User: The target is a flavin reductase like domain-containing protein from an unclassified Selenomonas, and the binder is a 77-residue minibinder.

Target sequence: MDIQDFQTHPFTKFDKEWALLTAGVEGDFNSMTISWGGMGTMWNKPVVFLVVRPVRYTYEFMGRHDEITVSFYDDKYKKALGVFGSKSGRDIDKAKEAGLMPKALSAGVTYDEAKETIVCRKLFMQQLDKDSFPELALQFYNGEENPAHYLVIAEVTDIIA

Starting binder: GELTIEEYVDLLLEMIANGGDSDPKARTFTVAEAERLRALSPEEREEARAAARAEPQGSSAEKMDAAIRILRERINR

Predicted starting complex, target first:
């Protein structure tokens, strides 16, 4: 679809629908469930704003690939998203456990079951400075187990619906 | 189909208990809240489920919010 025709409720899309963040390409990818994020304009490009903790398996894939997808699902797939949100791809094949079928794109990987896929290219990735956190943020971090997220800014290159 | 409020309670507890590639909002809870939720007994979990069964159903977003509220109430007792 034309990126300019994409319409969503910006404060509920991630928060209520959740998404799968998939980093990598066919044969070398991993996905995790996310509910924090945003969409907008930066550097005169349509972008997504994503966060990932460096302890996540998906973080390793983001370190070696610029291909990222953010995929959204109908509510009937919430249990499947629970698998990606509760298990590590280090330990299991999450797609197989969740019953979702990986779908290779020209740039990245999504799933057949996705109702919408935002296809992205990573532009920027830097860890949030914990010394600059507002007080409300401190309750989400505790050193090694819950380290500060990396902010990821990725250019939107396509939207598949 | 769509999840009930009780099913959202179970889903959130599952995601908290296993600690994998979890998203921050599926763990909408603080570090301290998550620790308290992991420590709930089977009986306390059943009380949360029972409270969830008593809630009026709504939209998917409303059901998820109710599940979060019920779990928060249980750990703040």
């Amino acid at each position: 679809m034309d990126i300019q025709d994409f319409q969503t409720h910006p404060f509920t899309k991630f928060d209520k629908e959740w998404a799968l963040l998939t980093a990598g390409v066919e044969g070398d990818f991993n996905s995790m469930t996310i509910s924090w994020g945003g969409m907008g304009t930066m550097w005169n490009k349509p972008v997504v704003f994503l966060v990932v903790r460096p302890v996540r398996y998906t973080y390793e894939f983001m370190g070696r690939h610029d291909e990222i997808t953010v995929s959204f699902y109908d509510d009937k797939y919430k249990k499947a998203l629970g698998v990606f949100g509760s298990k590590s791809g280090r330990d299991i094949d999450k797609a197989k456990e969740a019953g979702l079928m990986p779908k290779a794109l020209s740039a990245g990987v999504t799933y057949d079951e996705a109702k919408e896929t935002i296809v992205c290219r990573k532009l920027f990735m830097q860890q949030l400075d914990k010394d600059s956190f507002p007080e409300l943020a401190l309750q989400f971090y505790n050193g090694e187990e819950n380290p500060a997220h990396y902010l990821v800014i990725a250019e939107v290159t396509d939207i598949i619906a | 189909g769509e999840l009930t409020i009780e099913e959202y309670v179970d889903l959130l507890l599952e995601m908290i208990a296993n600690g994998g590639d979890s998203d921050p909002k599926a763990r909408t809870f603080t570090v301290a809240e998550a620790e308290r939720l992991r420590a709930l007994s089977p009986e306390e979990r059943e009380e949360a489920r029972a409270a969830a069964r008593a809630e009026p159903q709504g939209s998917s977003a409303e059901k998820m919010d109710a599940a979060i509220r019920i779990l928060r109430e249980r750990i703040n007792r």

What is the site like?

Model: It spans target helices and loops, with aromatic W18 and F140, a stretch from G82 to S88, and charged residues including K16, D75, K78 and K79. The binder meets it with helices and loops of its own. All structures and binding effects here are computed, not measured.

User: If we introduce L3F+E14Y+D21Q into the starting binder, should we expect an improvement?

Model: No, expect a large decline. Originally, binder loop residue L3 rests against target K78 and K79, E14 in helix 1 grazes target S86, and loop residue D21 forms hydrogen bonds and a salt bridge to target K94. The variant cannot be placed reliably, so its contacts are unknown and no single substitution can be blamed.

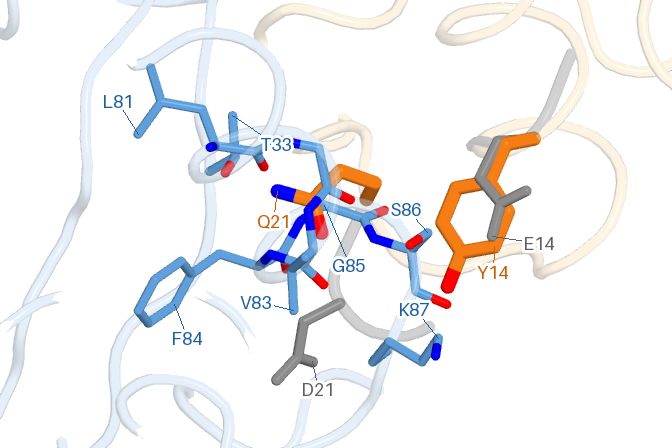
D21Q and E14Y, laid onto the earlier pose near target G85, S86 and K87, with old side chains gray, new ones orange and target residues blue. In every panel, a dashed line is a polar contact in that particular model; the description keeps to bonds found in a majority of the models.

User: Is E14A+N18D+D21E favourable or unfavourable for binding?

Model: Neither; it looks neutral in the prediction. Binder A14 still grazes target S86, while D18 loses the contact N18 makes there. Binder E21 gives up the aspartate's polar network and only brushes target R56 and S88. The contacts don't explain why these losses cost so little.

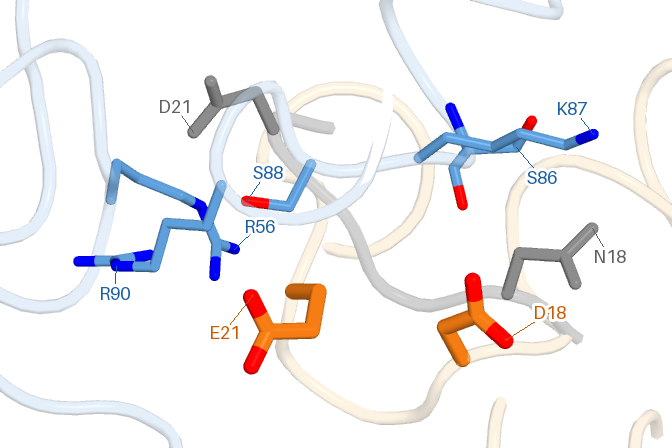
D21E and N18D near target R56, S86 and S88, with the old binder laid onto the new pose.

User: Imagine a version differing only by E2P. How does its affinity compare?

Model: Predicted affinity is roughly unchanged. Binder E2, in the opening loop, lies near the similarly negative target D75. Proline removes that possible repulsion but makes no lasting contact.

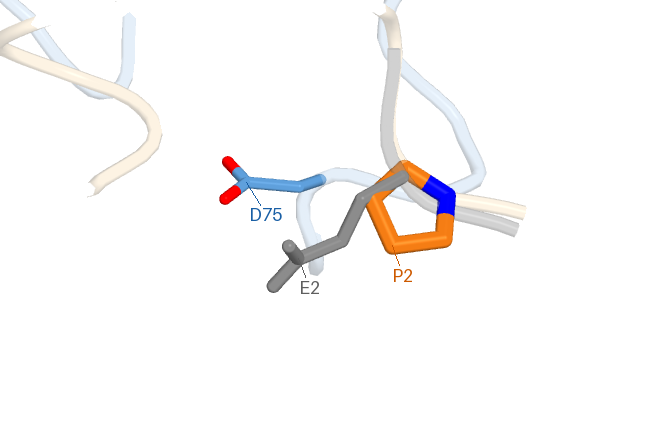
E2P beside target D75.

User: How would you rate A26F+M64H?

Model: Harmful, the prediction says. In the binder's central loop, F26 reaches target W18, T33 and S35, where alanine has no stable contact. In helix 4, however, M64 touches target K16 and W18, and H64 keeps only W18. Binder Y8 also leaves target K78. Either ring might fit poorly, despite the added contacts.

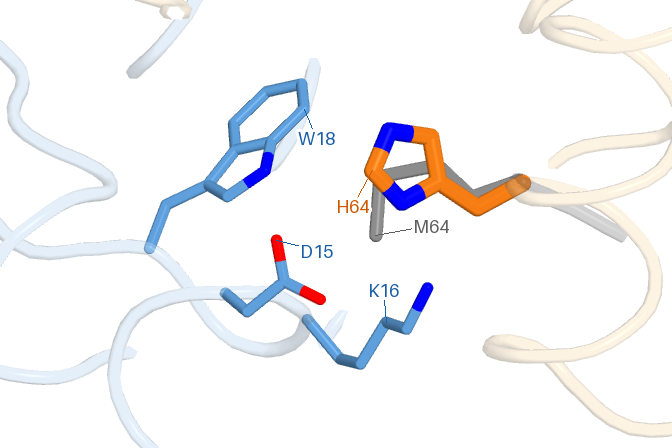
M64H near target D15, K16 and W18.

User: Does K25H make the binder stick better?

Model: No, predicted binding stays roughly where it is. Binder K25, in the central loop, forms a salt bridge with target D15 and touches S35, whereas histidine merely skims target T33. That bridge appears dispensable.

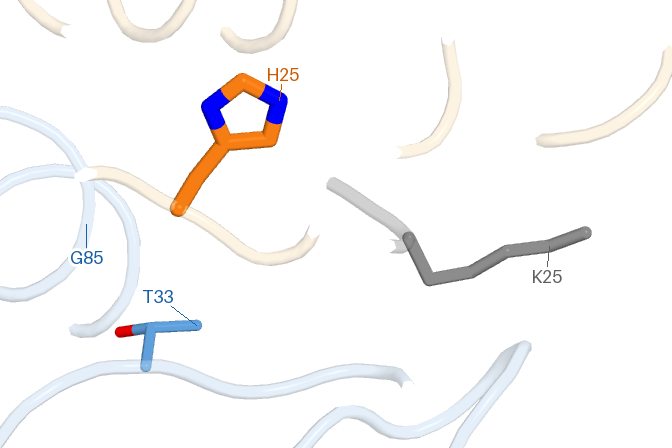
K25H near target T33 and G85, with the old binder laid onto the new pose.

User: Should we expect D23M to improve the binder?

Model: No, expect a decline. Binder loop residue D23 lightly touches target T33 and I34, and methionine just as lightly touches R56 and G85. These contacts don't explain the drop, though an acid may suit a loop so near target arginines.

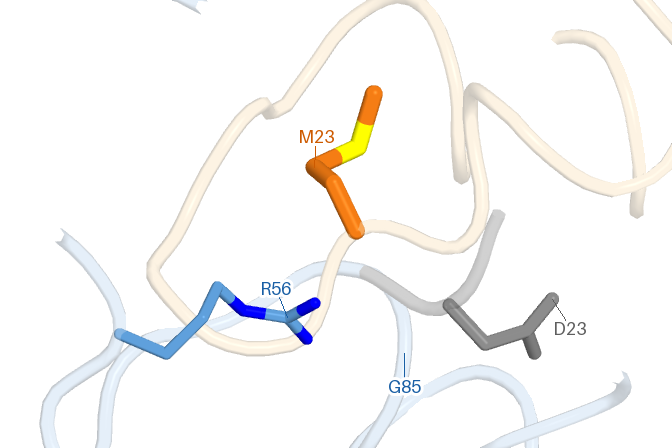
D23M near target R56 and G85, with the old binder laid onto the new pose.

User: Is S60D favourable or unfavourable?

Model: Favourable in the prediction, making this the best design so far. Binder S60, in helix 4, hydrogen-bonds to target D75. Aspartate stays against D75 and adds a salt bridge to target K78, which plausibly outweighs having two acids side by side. Helix 1 also adjusts: binder Y8 gains target W18 and E14 settles against S86, while binder L11 and M15 lose K78 and G82, respectively.

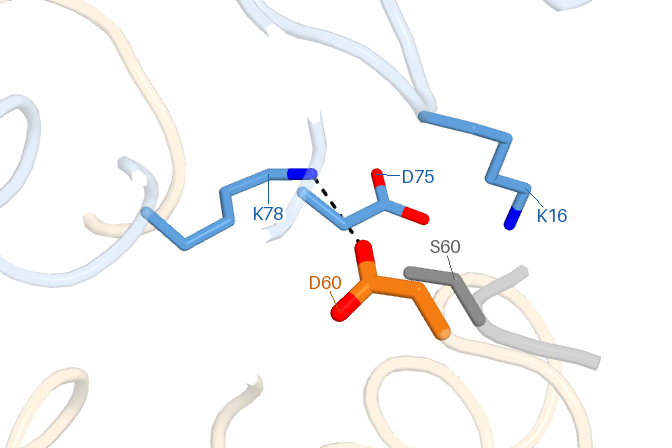
S60D with target K16, D75 and K78.

User: With S60D carried forward, how does affinity compare if we add E14S?

Model: Predicted affinity is lower. Binder E14 lies against target S86, which the shorter serine hardly reaches. The pose shifts, separating binder L3 from target K79, binder Y8 from target W18, and binder D23 from its salt-bridge partner, target R53. Glutamate may help steady this pose, although the earlier design containing E14A shows it is not always needed.

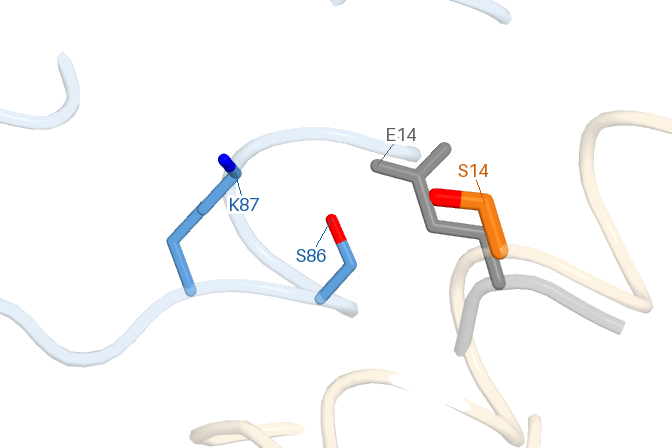
E14S near target S86 and K87.

User: How would you rate K25P+R27P+D60S?

Model: Neutral, most likely, by prediction. Binder K25 gives up target D15 and W18, and binder R27 gives up W36; the loop prolines only graze target G85 and S35. Restoring serine trades the K78 bridge for a hydrogen bond to target D75. New helix 1 contacts, including binder L12 with target W18, may offset the losses. The best design so far keeps D60.

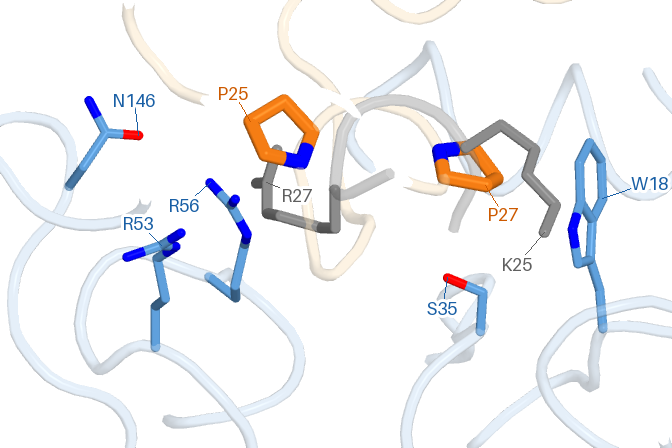
R27P and K25P near target W18, S35 and R53, with the old binder laid onto the new pose.

User: Does K25A+T28G make the binder stick better?

Model: Yes, predicted binding improves, and this becomes the best design so far. Neither new residue holds a contact: the binder loses K25's links to target D15 and W18, T28's faint touch on F140, and R27's contact with W36. Binder D21 gains a hydrogen bond to the backbone of target G89. Smaller residues may let the loop settle better, but the two effects can't be separated.

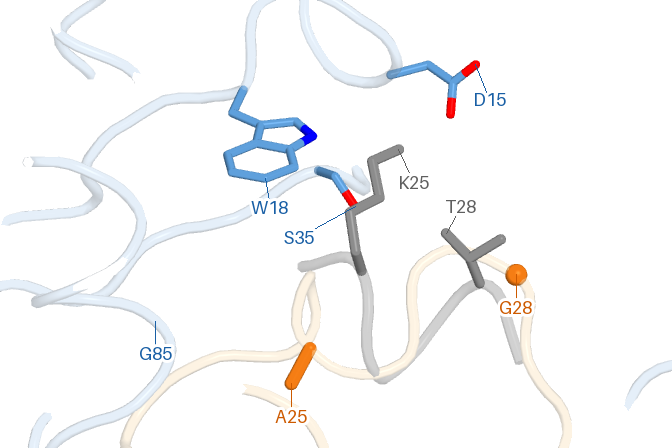
K25A and T28G near target D15, W18, S35 and G85.

User: Building on S60D+K25A+T28G, should we expect F29Q+T30V+A61R to help?

Model: No, expect a large decline. Beforehand, binder loop residues F29 and T30 touch target F140 (lightly) and Q139, and A61 in helix 4 sits against target K16. No trustworthy pose emerges for the variant. Arginine might crowd and repel K16, or the loop changes might disturb the fold.

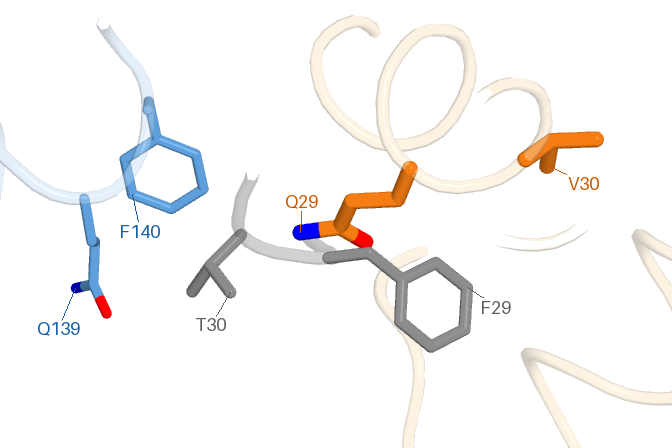
F29Q and T30V, laid onto the earlier pose near target Q139 and F140.

User: Is D21E alone favourable or unfavourable?

Model: Neither; it is predicted to be neutral. Binder D21 hydrogen-bonds to target N30, S88 and the backbones of Y57, K87 and G89, and pairs with K94. The longer glutamate keeps the Y57 bond, adds bonds to T58 and lies against M32 and R56. One polar network seems to replace another.

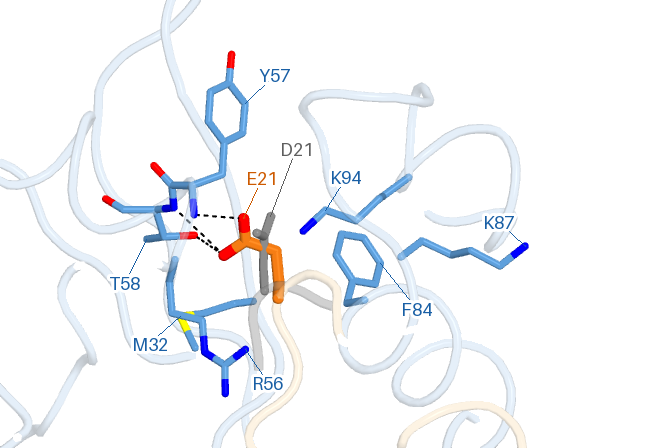
D21E among target M32, R56, Y57, T58 and K94.

User: Imagine the best design so far with G1V+L3E. How does affinity compare?

Model: Predicted affinity is much lower. Binder G1 skims target D75 and K76, and L3 leans on K78 and K79; neither replacement holds a contact. Binder E2 also leaves target D75, and Y8 leaves W18. Glutamate might seem a match for lysines, but their long carbon chains may prefer leucine's nonpolar surface. G1V could also contribute.

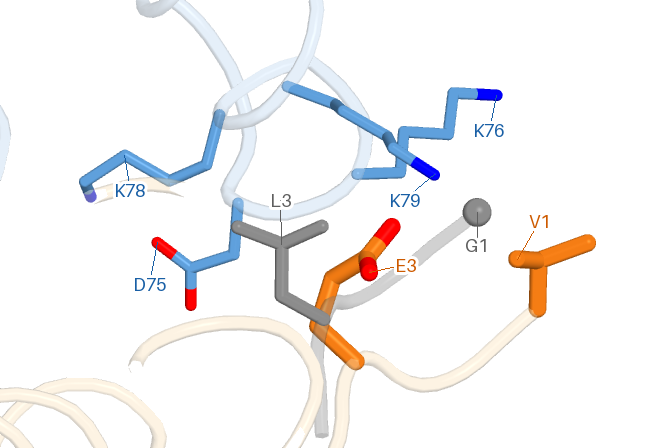
L3E and G1V near target D75, K76, K78 and K79.

User: How would you rate E2P+L3R+E14L?

Model: Very harmful in the prediction, with no dependable pose. The binder loses E2 beside target D75, L3 against K78 and K79, and E14, which now touches S86 and forms a salt bridge with K87. E2P alone looks neutral in the starting binder, so suspicion falls on placing arginine beside lysines or removing that bridge.

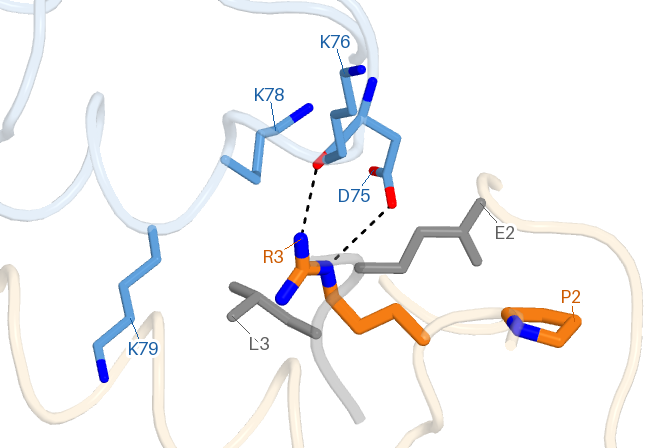
L3R and E2P near target D75, K76, K78 and K79.

User: Does D21E+S22F+R27I make the binder stick better?

Model: No, predicted binding stays about level. Binder E21 keeps target N30, Y57 and K94 and adds T58. Binder F22 stays against target G85, trading serine's hydrogen bonds with T33 and R56 for a backbone bond to G85. Binder I27 rests on target W18, which arginine only brushes. Losses elsewhere, including binder L3 from target K79 and Y8 from W18, may cancel the gains.

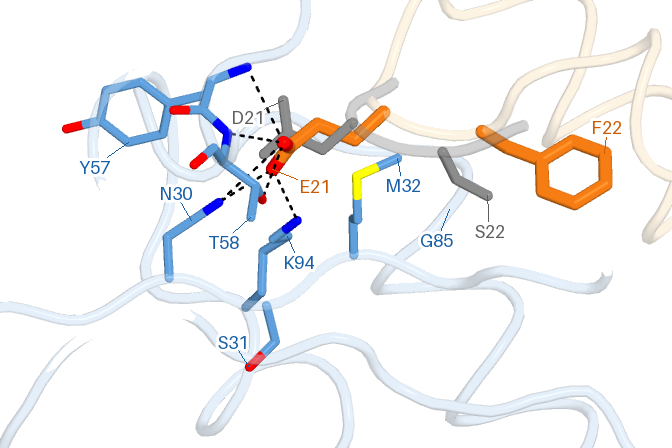
D21E and S22F near target N30, Y57, T58, G85 and K94.

User: If we introduce E2P+D21E, should we expect an improvement?

Model: No, expect no meaningful change. Binder position 2 moves from target D75 to K76. Binder E21 bonds to target R56 and S88 and forms a salt bridge with R90 instead of K94. This region seems to offer an acid several interchangeable partners.

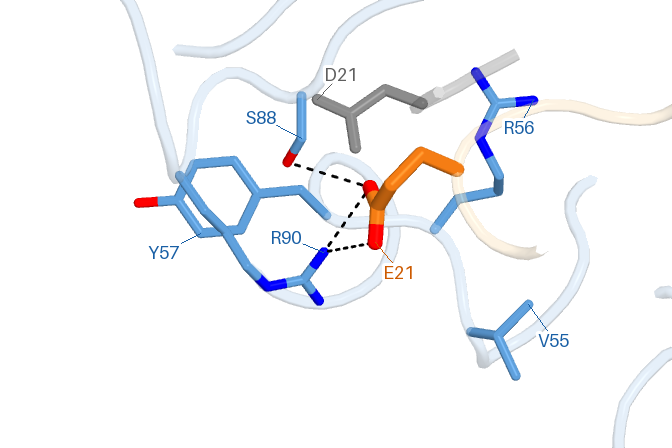
D21E near target R56, S88 and R90, with the old binder laid onto the new pose.

User: Is E2P+L11Y+M64Q favourable or unfavourable?

Model: Favourable in the prediction, so all three are carried forward. Binder P2 only grazes target D75 and K76. In helix 1, Y11 keeps leucine's contacts with target W18 and G82 and extends to G85 and S86, while binder M15 withdraws from W18 and G85. Binder Q64 preserves methionine's contacts with target K16 and W18, adding hydrogen bonds to W18 and the K16 backbone. Since E2P looks neutral elsewhere, the broad ring, the amide or both probably account for the gain.

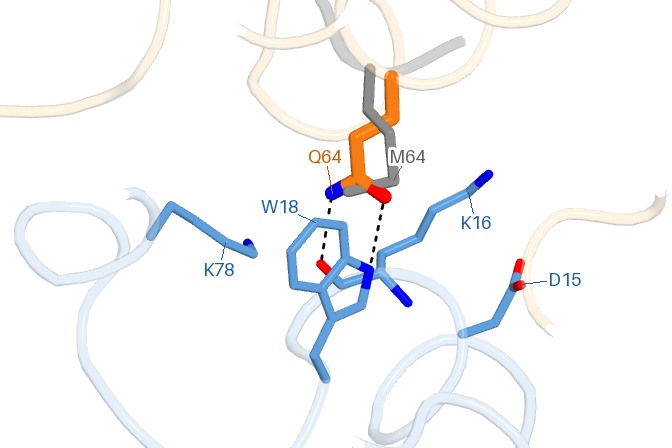
M64Q with target D15, K16, W18 and K78.

User: Which design is best overall?

Model: The one carrying E2P+L11Y+K25A+T28G+S60D+M64Q. It is predicted to bind far better than the start, with a confidently modelled interface.

Final binder: GPLTIEEYVDYLLEMIANGGDSDPAARGFTVAEAERLRALSPEEREEARAAARAEPQGSDAEKQDAAIRILRERINR

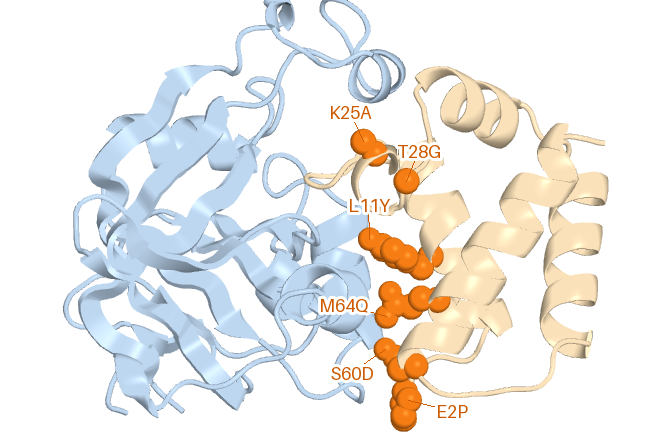
The final complex, with the target pale blue, the binder pale orange and side chains differing from the start as orange spheres.

User: What does this target want from a binder?

Model: The predictions favor surrounding target W18 with binder Y8, Y11 and Q64, pairing aromatic surface with a hydrogen-bonding amide. They favor nonpolar L3 against target K78 and K79, and acids near positive target residues: binder D60 at K78, E14 at K87 and D23 at R53. Binder position 21 accepts either acid, and the central loop does well with small residues at 25 and 28. Binder V31 at target Q139 and F140, and D65 at K16, also form part of the interface, though neither is varied.

The predictions argue against serine at binder position 14 and methionine at 23. Replacing L3, the pair A26F+M64H and the trio F29Q+T30V+A61R also look worth avoiding, though that evidence comes only from combined substitutions.